# Mutating a minibinder against a STAS/SEC14 domain protein

The target, a STAS/SEC14 domain-containing protein from Rhodocyclales (possibly one domain of it): MKFPAHGSAHIHREGQFLIAEIGGPWNAELIHYYRELMAEQVPAVAAQGPWGLILEIRGAALCPPEAVEGIRRGVVEHASNWRRICTAYVIAPDVEGYGVTDRVWRGIYAGIMPFDIFEHMADAREWTQRHLDAPPPA

The starting 71-residue minibinder: GEKLEITEEDLEELRRAAAKYGPEDRDELANHYLMLESEFDLSEEQKEEIRDIFGLTKEGVEEFKRRKRRQ

The two are predicted to dock like this:
């Protein structure tokens, strides 16, 4: 099986959620495009209050170093300055390289915000909602 | 101390992933290798094994890095 010649990214807002999809192949251009789409959406969702990201990853999960770094910078920025409080990834079991990259992603989010990986969008939505509904610390 | 360790299960996953790539994807595989080298604490033996899995040579990776810097 051969991956498409170029990748794709889409983002839409659903209340306190941003729902994003990325389809491989991953390269610096795709990550730049994804970050531009996020930048377009984030001010409006953050103005409503705390929010969560659900990112569906399709096809491939191996990626270049600039993709990891771009995601890392974006996570730190959005947690610190734009009120993102949790992130869920949705990844089917057949996504290429997922078994290796999951720990890279968990490392990016560790100590910054709650993060988990799900096979199904419905589970990611439920998990994200629970974090958005969580009471503030006492 | 935050680099990850590569496991045998990871190497098997990389073999499965590499099987989906062809000769025209060598630069992409080189870039994936660089990500692994950056994020994981790899011994020289592990670097050689992953390069072999991806069909890369050490020299080929260095040539790719030079070309990448020119862009």
């Amino acid at each position: 099986m051969k991956f498409p010649a170029h990748g794709s990214a889409h983002i839409h807002r659903e209340g306190q959620f941003l729902i994003a999809e990325i389809g491989g192949p991953w390269n610096a251009e795709l990550i730049h495009y994804y970050r531009e789409l996020m930048a377009e959406q984030v001010p409006a969702v953050a103005a409503q209050g705390p929010w969560g990201l659900i990112l569906e990853i399709r096809g491939a999960a191996l990626c270049p170093p600039e993709a990891v770094e771009g995601i890392r910078r974006g996570v730190v920025e959005h947690a610190s300055n734009w009120r993102r409080i949790c992130t869920a990834y949705v990844i089917a079991p057949d996504v290429e390289g997922y078994g290796v990259t999951d720990r890279v992603w968990r490392g990016i989010y560790a100590g910054i915000m709650p993060f988990d990986i799900f096979e199904h969008m419905a589970d990611a939505r439920e998990w994200t909602q629970r974090h958005l509904d969580a009471p503030p610390p006492a | 101390g935050e680099k990850l360790e590569i496991t045998e299960e990871d190497l098997e996953e990389l073999r499965r992933a590499a099987a989906k790539y062809g000769p025209e994807d060598r630069d992409e595989l080189a870039n994936h290798y660089l990500m692994l080298e950056s994020e994981f604490d790899l011994s020289e033996e592990q670097k050689e094994e992953i390069r072999d899995i991806f069909g890369l040579t050490k020299e080929g990776v260095e040539e790719f890095k030079r070309r990448k810097r020119r862009q």

The site centres on two target stretches. One runs from Leu62 through Pro64 and Pro65 to Arg72; the other runs from Glu96 through Val100 and Arg103 to Val104. Both offer nonpolar surface with charges nearby.

All structures and outcomes here are computed by a structure prediction model, not measured. Each round mutates the reference, the best binder so far.

## Round 1

Are Ala17 to Ile and Phe40 to Trp bad news for binding?

Prediction: Yes, very bad news. The binder's Ile17 adds contact with target Leu62, but loop residue 40, which rested on target Val100 and Val104, keeps only Val100. Backbone hydrogen bonds with target Cys63 and Arg103 also disappear. Tryptophan may be too bulky here.

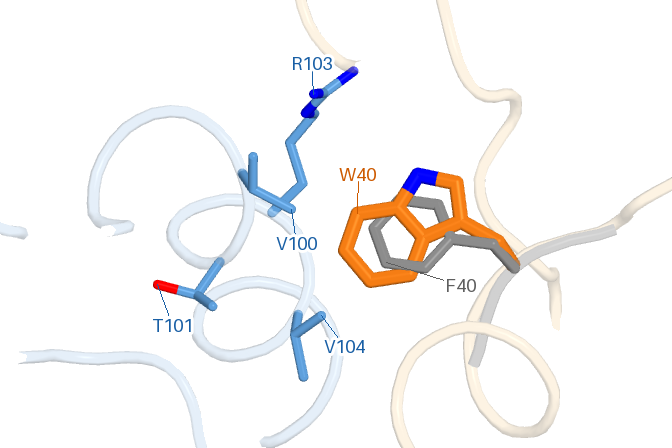
Phe40 (gray) to Trp (orange), with target Val100, Arg103 and Val104 in blue. Only one of the repeated predictions is pictured each time, with dashes for its possible hydrogen bonds; the discussion ignores those that don't recur across predictions.

## Round 2

In which direction do Leu4 to Tyr and Phe54 to Val push binding?

Prediction: Downward. Tyr4 keeps leucine's contacts and adds a hydrogen bond to target Arg103's backbone, while position 54 loses its faint touch on target Leu62. The binder shifts, and its Glu13 lets go of target Gly97 and Val100, which may outweigh the new bond.

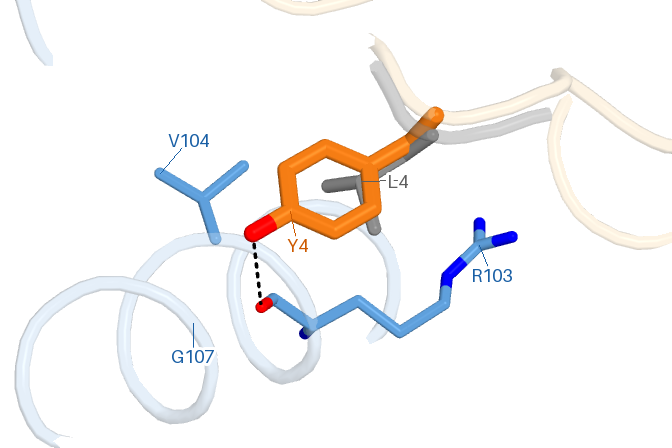
Leu4 to Tyr, with target Arg103 and Val104.

## Round 3

Would Asp25 to Lys strengthen the binder's grip?

Prediction: Yes, it strengthens binding, and this becomes the reference. The loop aspartate only grazed target Lys2, and its replacement has no lasting partner, so the contacts do not explain the gain.

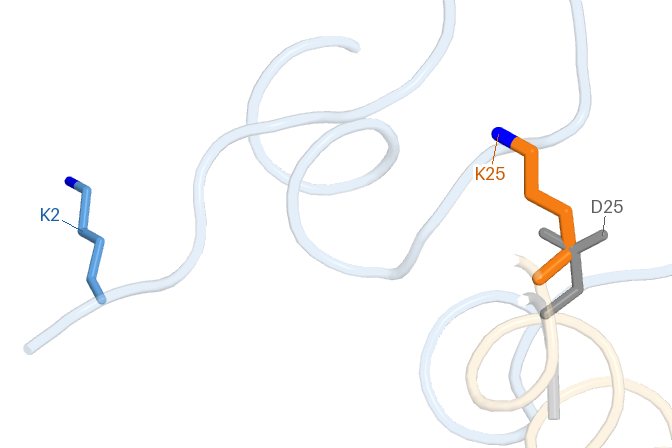
Asp25 to Lys, with target Lys2.

## Round 4

May I ask whether Leu34 to Met is bad news for binding?

Prediction: Yes, very bad news. Both side chains lie against target Pro65 from the binder's second helix, and no lost contact accounts for the drop. Perhaps branched leucine fits the proline ring better than flexible methionine.

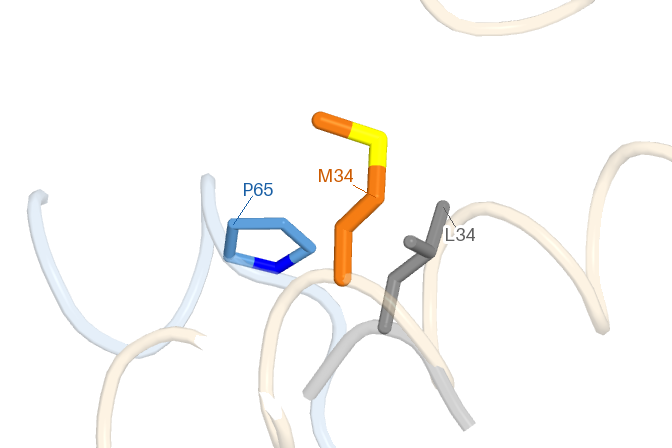
Leu34 to Met, with target Pro65.

## Round 5

Which way do Tyr21 to Lys and His32 to Ser move binding?

Prediction: Upward, and both carry forward. At binder position 21, a hydrogen bond to target Glu96 becomes a salt bridge. The smaller Ser32 still touches target Leu62 but gives up histidine's bond to that backbone and its contact with target Cys63. The charge pairing plausibly helps, though neither mutation is tested alone.

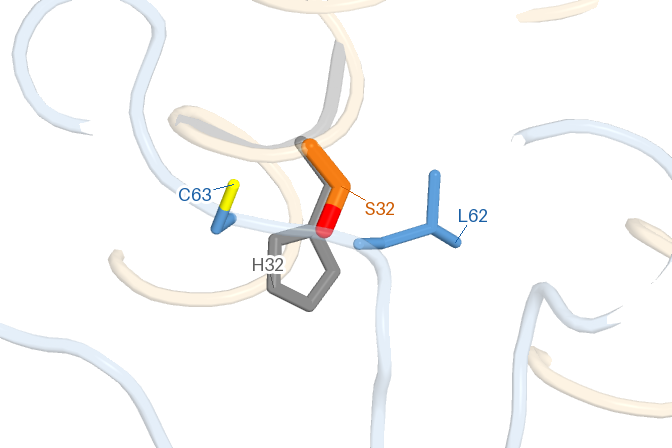
His32 to Ser, with target Leu62 and Cys63.

## Round 6

Would Ala17 to Ile alone tighten the grip?

Prediction: No, binding stays roughly where it was, and alanine remains. Isoleucine leans on target Glu96, which alanine only brushed, to no evident benefit. This points to Trp40 as the problem in round 1, although the reference has since changed.

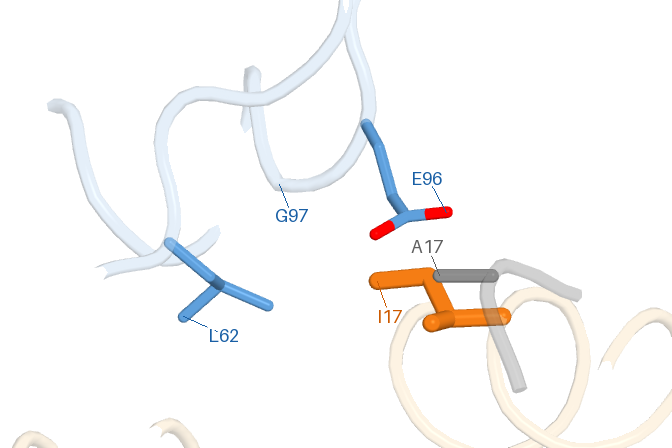
Ala17 to Ile, with target Leu62, Glu96 and Gly97.

## Round 7

Do Asp10 to Glu and Asn31 to Met spell bad news for binding?

Prediction: Yes, the loss is large. Glu10 still touches target Val100 and pairs with target Arg103, and Met31 still meets target Pro64. Elsewhere, the binder's Lys68 loses its salt bridge to target Glu66. Longer side chains may preserve local contacts while disturbing distant ones.

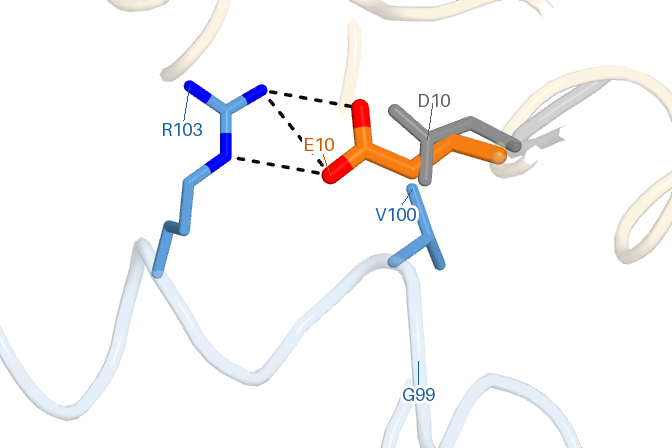
Asp10 to Glu, with target Val100 and Arg103.

## Round 8

In which direction do Gly1 to His, Lys25 to Asp and Glu28 to Tyr push binding?

Prediction: Upward, and all three enter the reference, reversing round 3. His1 gains contact with target Arg72, while position 25 has no steady partner either way. The binder's Glu28 touched target Pro25 and sat near the like-charged target Glu96; Tyr28 instead hydrogen-bonds to that glutamate and covers target Ala60 and Leu62. Replacing repulsion with a bond is a likely benefit, but the credit belongs to the set.

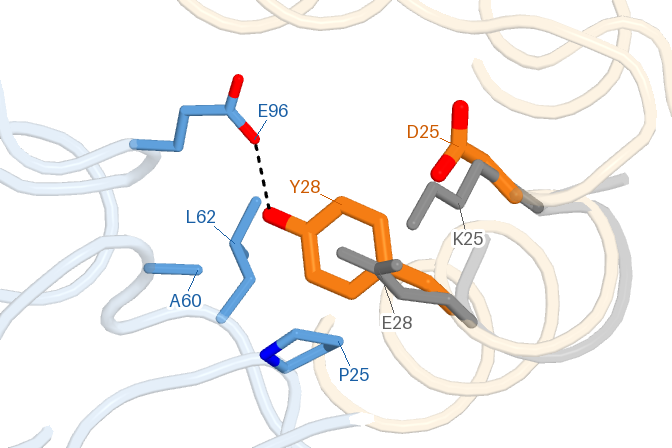
Glu28 to Tyr and Lys25 to Asp, with target Pro25, Ala60, Leu62 and Glu96.

## Round 9

Would Ala17 to Ser strengthen the binder's hold?

Prediction: No, it stays about the same, as does the reference. Alanine's contact with target Glu96 fades to a graze with serine. Together with round 6, this suggests that the contact matters little.

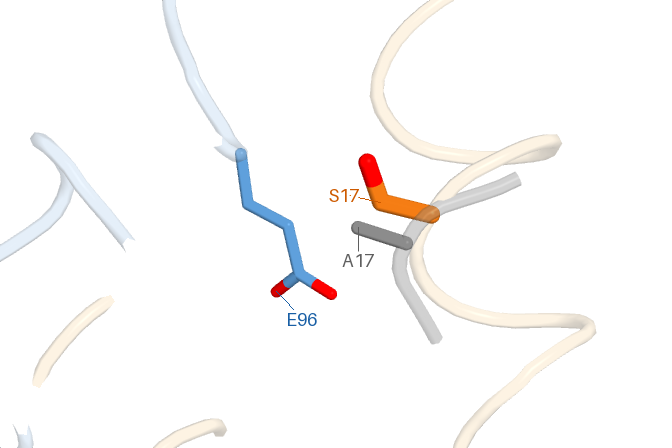
Ala17 to Ser, with target Glu96.

## Round 10

Are Glu5 to Arg, Ile6 to Val and Glu39 to Tyr bad news for binding?

Prediction: Yes, they are. Binder residue 5 keeps its backbone hydrogen bond to target Arg103, while residue 6 loses a faint contact there. Tyr39 adds contact with target Pro65 but forfeits glutamate's salt bridge to target Arg72, which the binder's His1 also leaves. Releasing that arginine may be the cost.

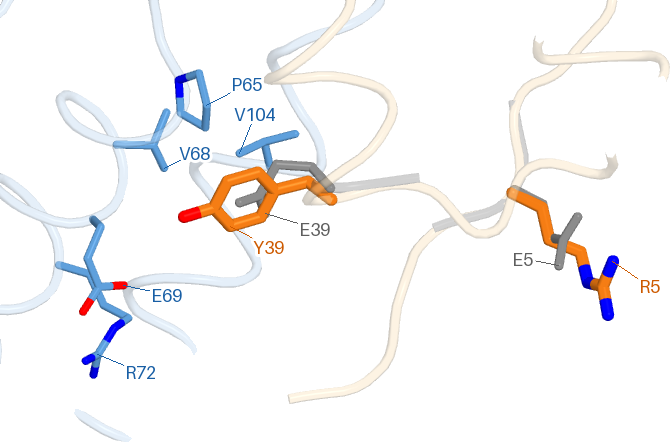
Glu39 to Tyr and Glu5 to Arg, with target Pro65, Val68, Arg72 and Val104.

## Round 11

Where do Leu14 to Val, Ala17 to His and Phe40 to Tyr send binding?

Prediction: Steeply downward. Val14 loses a light touch on target Leu62, which His17 now reaches. Tyr40 keeps both target valines and bonds to target Val100's backbone, but the binder's Tyr28 loses its bond to target Glu96. Polar groups may be poorly suited to this largely nonpolar patch.

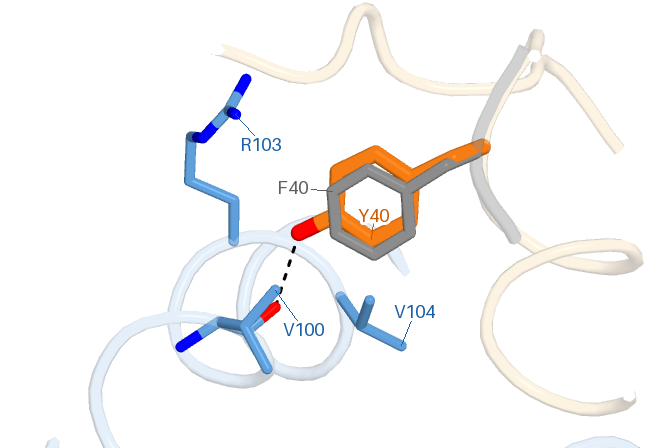
Phe40 to Tyr, with target Val100, Arg103 and Val104.

## Round 12

Would Glu39 to Met strengthen the grip?

Prediction: No, it weakens it greatly. Methionine trades target Val68 for target Thr101 and escapes the like charge of target Glu69, but cannot pair with target Arg72. The binder's Met35 also leaves target Trp105. This lone mutation suggests that the salt bridge is worth the nearby repulsion.

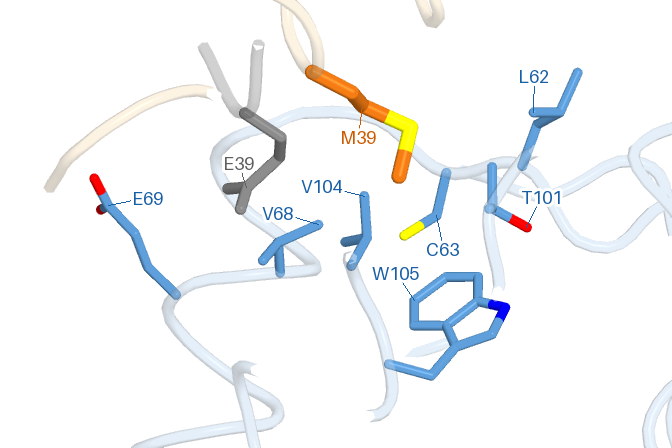
Glu39 to Met, with target Val68, Glu69, Thr101 and Val104.

## Round 13

May I ask whether Glu5 to Met, Leu34 to Ile and Glu39 to Val are bad news for binding?

Prediction: Yes, bad news. Binder positions 5 and 34 keep their contacts, but short Val39 reaches only target Val104, and the binder's Met35 slides toward target Pro64 and Pro65. The missing salt bridge to target Arg72 is again a plausible cause.

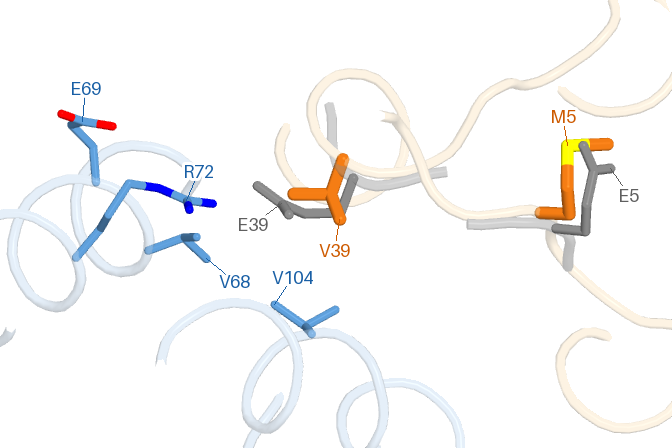
Glu39 to Val and Glu5 to Met, with target Val68, Arg72 and Val104.

## Round 14

Which way do Glu5 to Ala, Ser38 to Pro and Lys68 to Glu push binding?

Prediction: Downward. Ala5 retains the backbone bond. Pro38 loses serine's slight contact with target Pro65 and may strain the binder's second helix, while reversing the charge at 68 removes the salt bridge to target Glu66. Either could contribute.

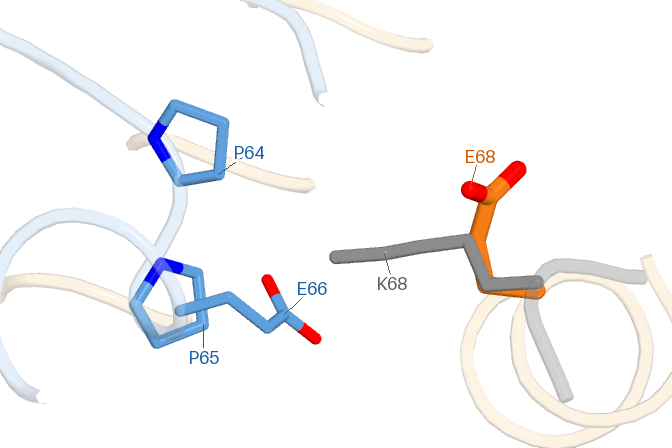
Lys68 to Glu, with target Pro64, Pro65 and Glu66.

## Round 15

Would Ser32 to Tyr, Leu34 to Trp and Phe40 to Ile tighten the hold?

Prediction: No, they loosen it greatly. Tyr32 adds target Glu96 and Val100, Trp34 adds target Pro64, and Ile40 exchanges target Val100 for target Arg103. The binder's His1, Leu4 and Tyr28 each lose a contact, so the added bulk may be unsettling the fit.

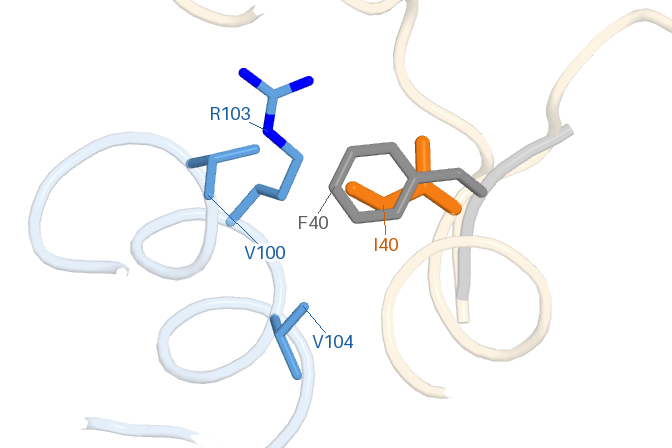
Phe40 to Ile, with target Val100, Arg103 and Val104.

## Round 16

Is Leu14 to His bad news for binding?

Prediction: Yes, very bad news. Histidine presses on target Leu62 and Val100, which leucine only skimmed, and the binder's neighbouring Glu13 loses hydrogen bonds to the backbone of target Gly97 and Tyr98. A polar ring here seems to cost more than its contacts return.

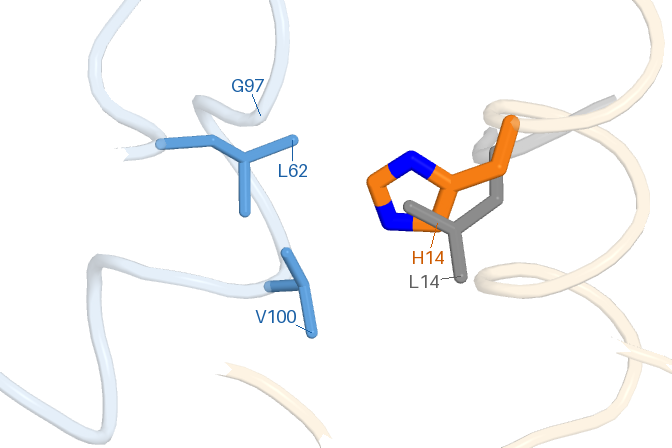
Leu14 to His, with target Leu62, Gly97 and Val100.

## What this target wants

The best design comes from round 8: HEKLEITEEDLEELRRAAAKKGPEDRDYLANSYLMLESEFDLSEEQKEEIRDIFGLTKEGVEEFKRRKRRQ

It carries Gly1 to His, Tyr21 to Lys, Glu28 to Tyr and His32 to Ser. Its interface is modelled confidently, and its predicted binding is far better than at the start.

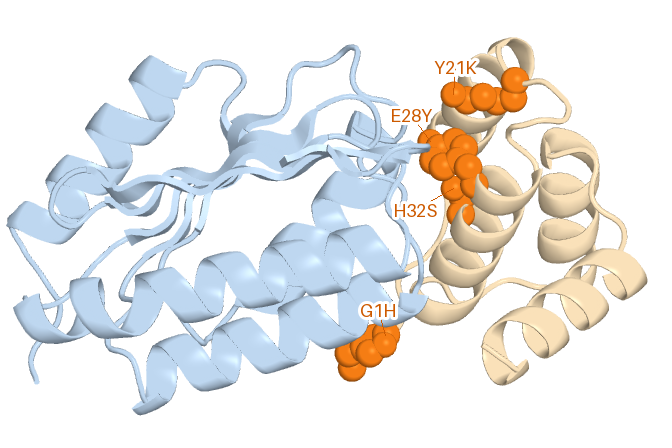
The final complex, with the target pale blue, the binder pale orange and changed side chains as orange spheres.

The predictions favor complementary charges: the binder's Asp10, Lys21, Glu39 and Lys68 facing the target's Arg103, Glu96, Arg72 and Glu66, respectively. Evidence is firmest for Glu39, since every design replacing it fares worse. They also favor keeping the binder's Glu13 bonded to the target backbone from Gly97 to Val100.

On the nonpolar surface, they favor Leu34 against target Pro65 and Phe40 across target Val100 and Val104, with Leu4 and Leu14 retained; the binder's Met35 packs broadly but is untested. His1, Tyr28 and a small Ser32 appear in improved binders, though, like Lys21, only in combination. Position 17 tolerates alanine, serine or isoleucine.

The predictions discourage breaking salt bridges, placing a polar ring at 14, and adding bulk merely to touch more of the target.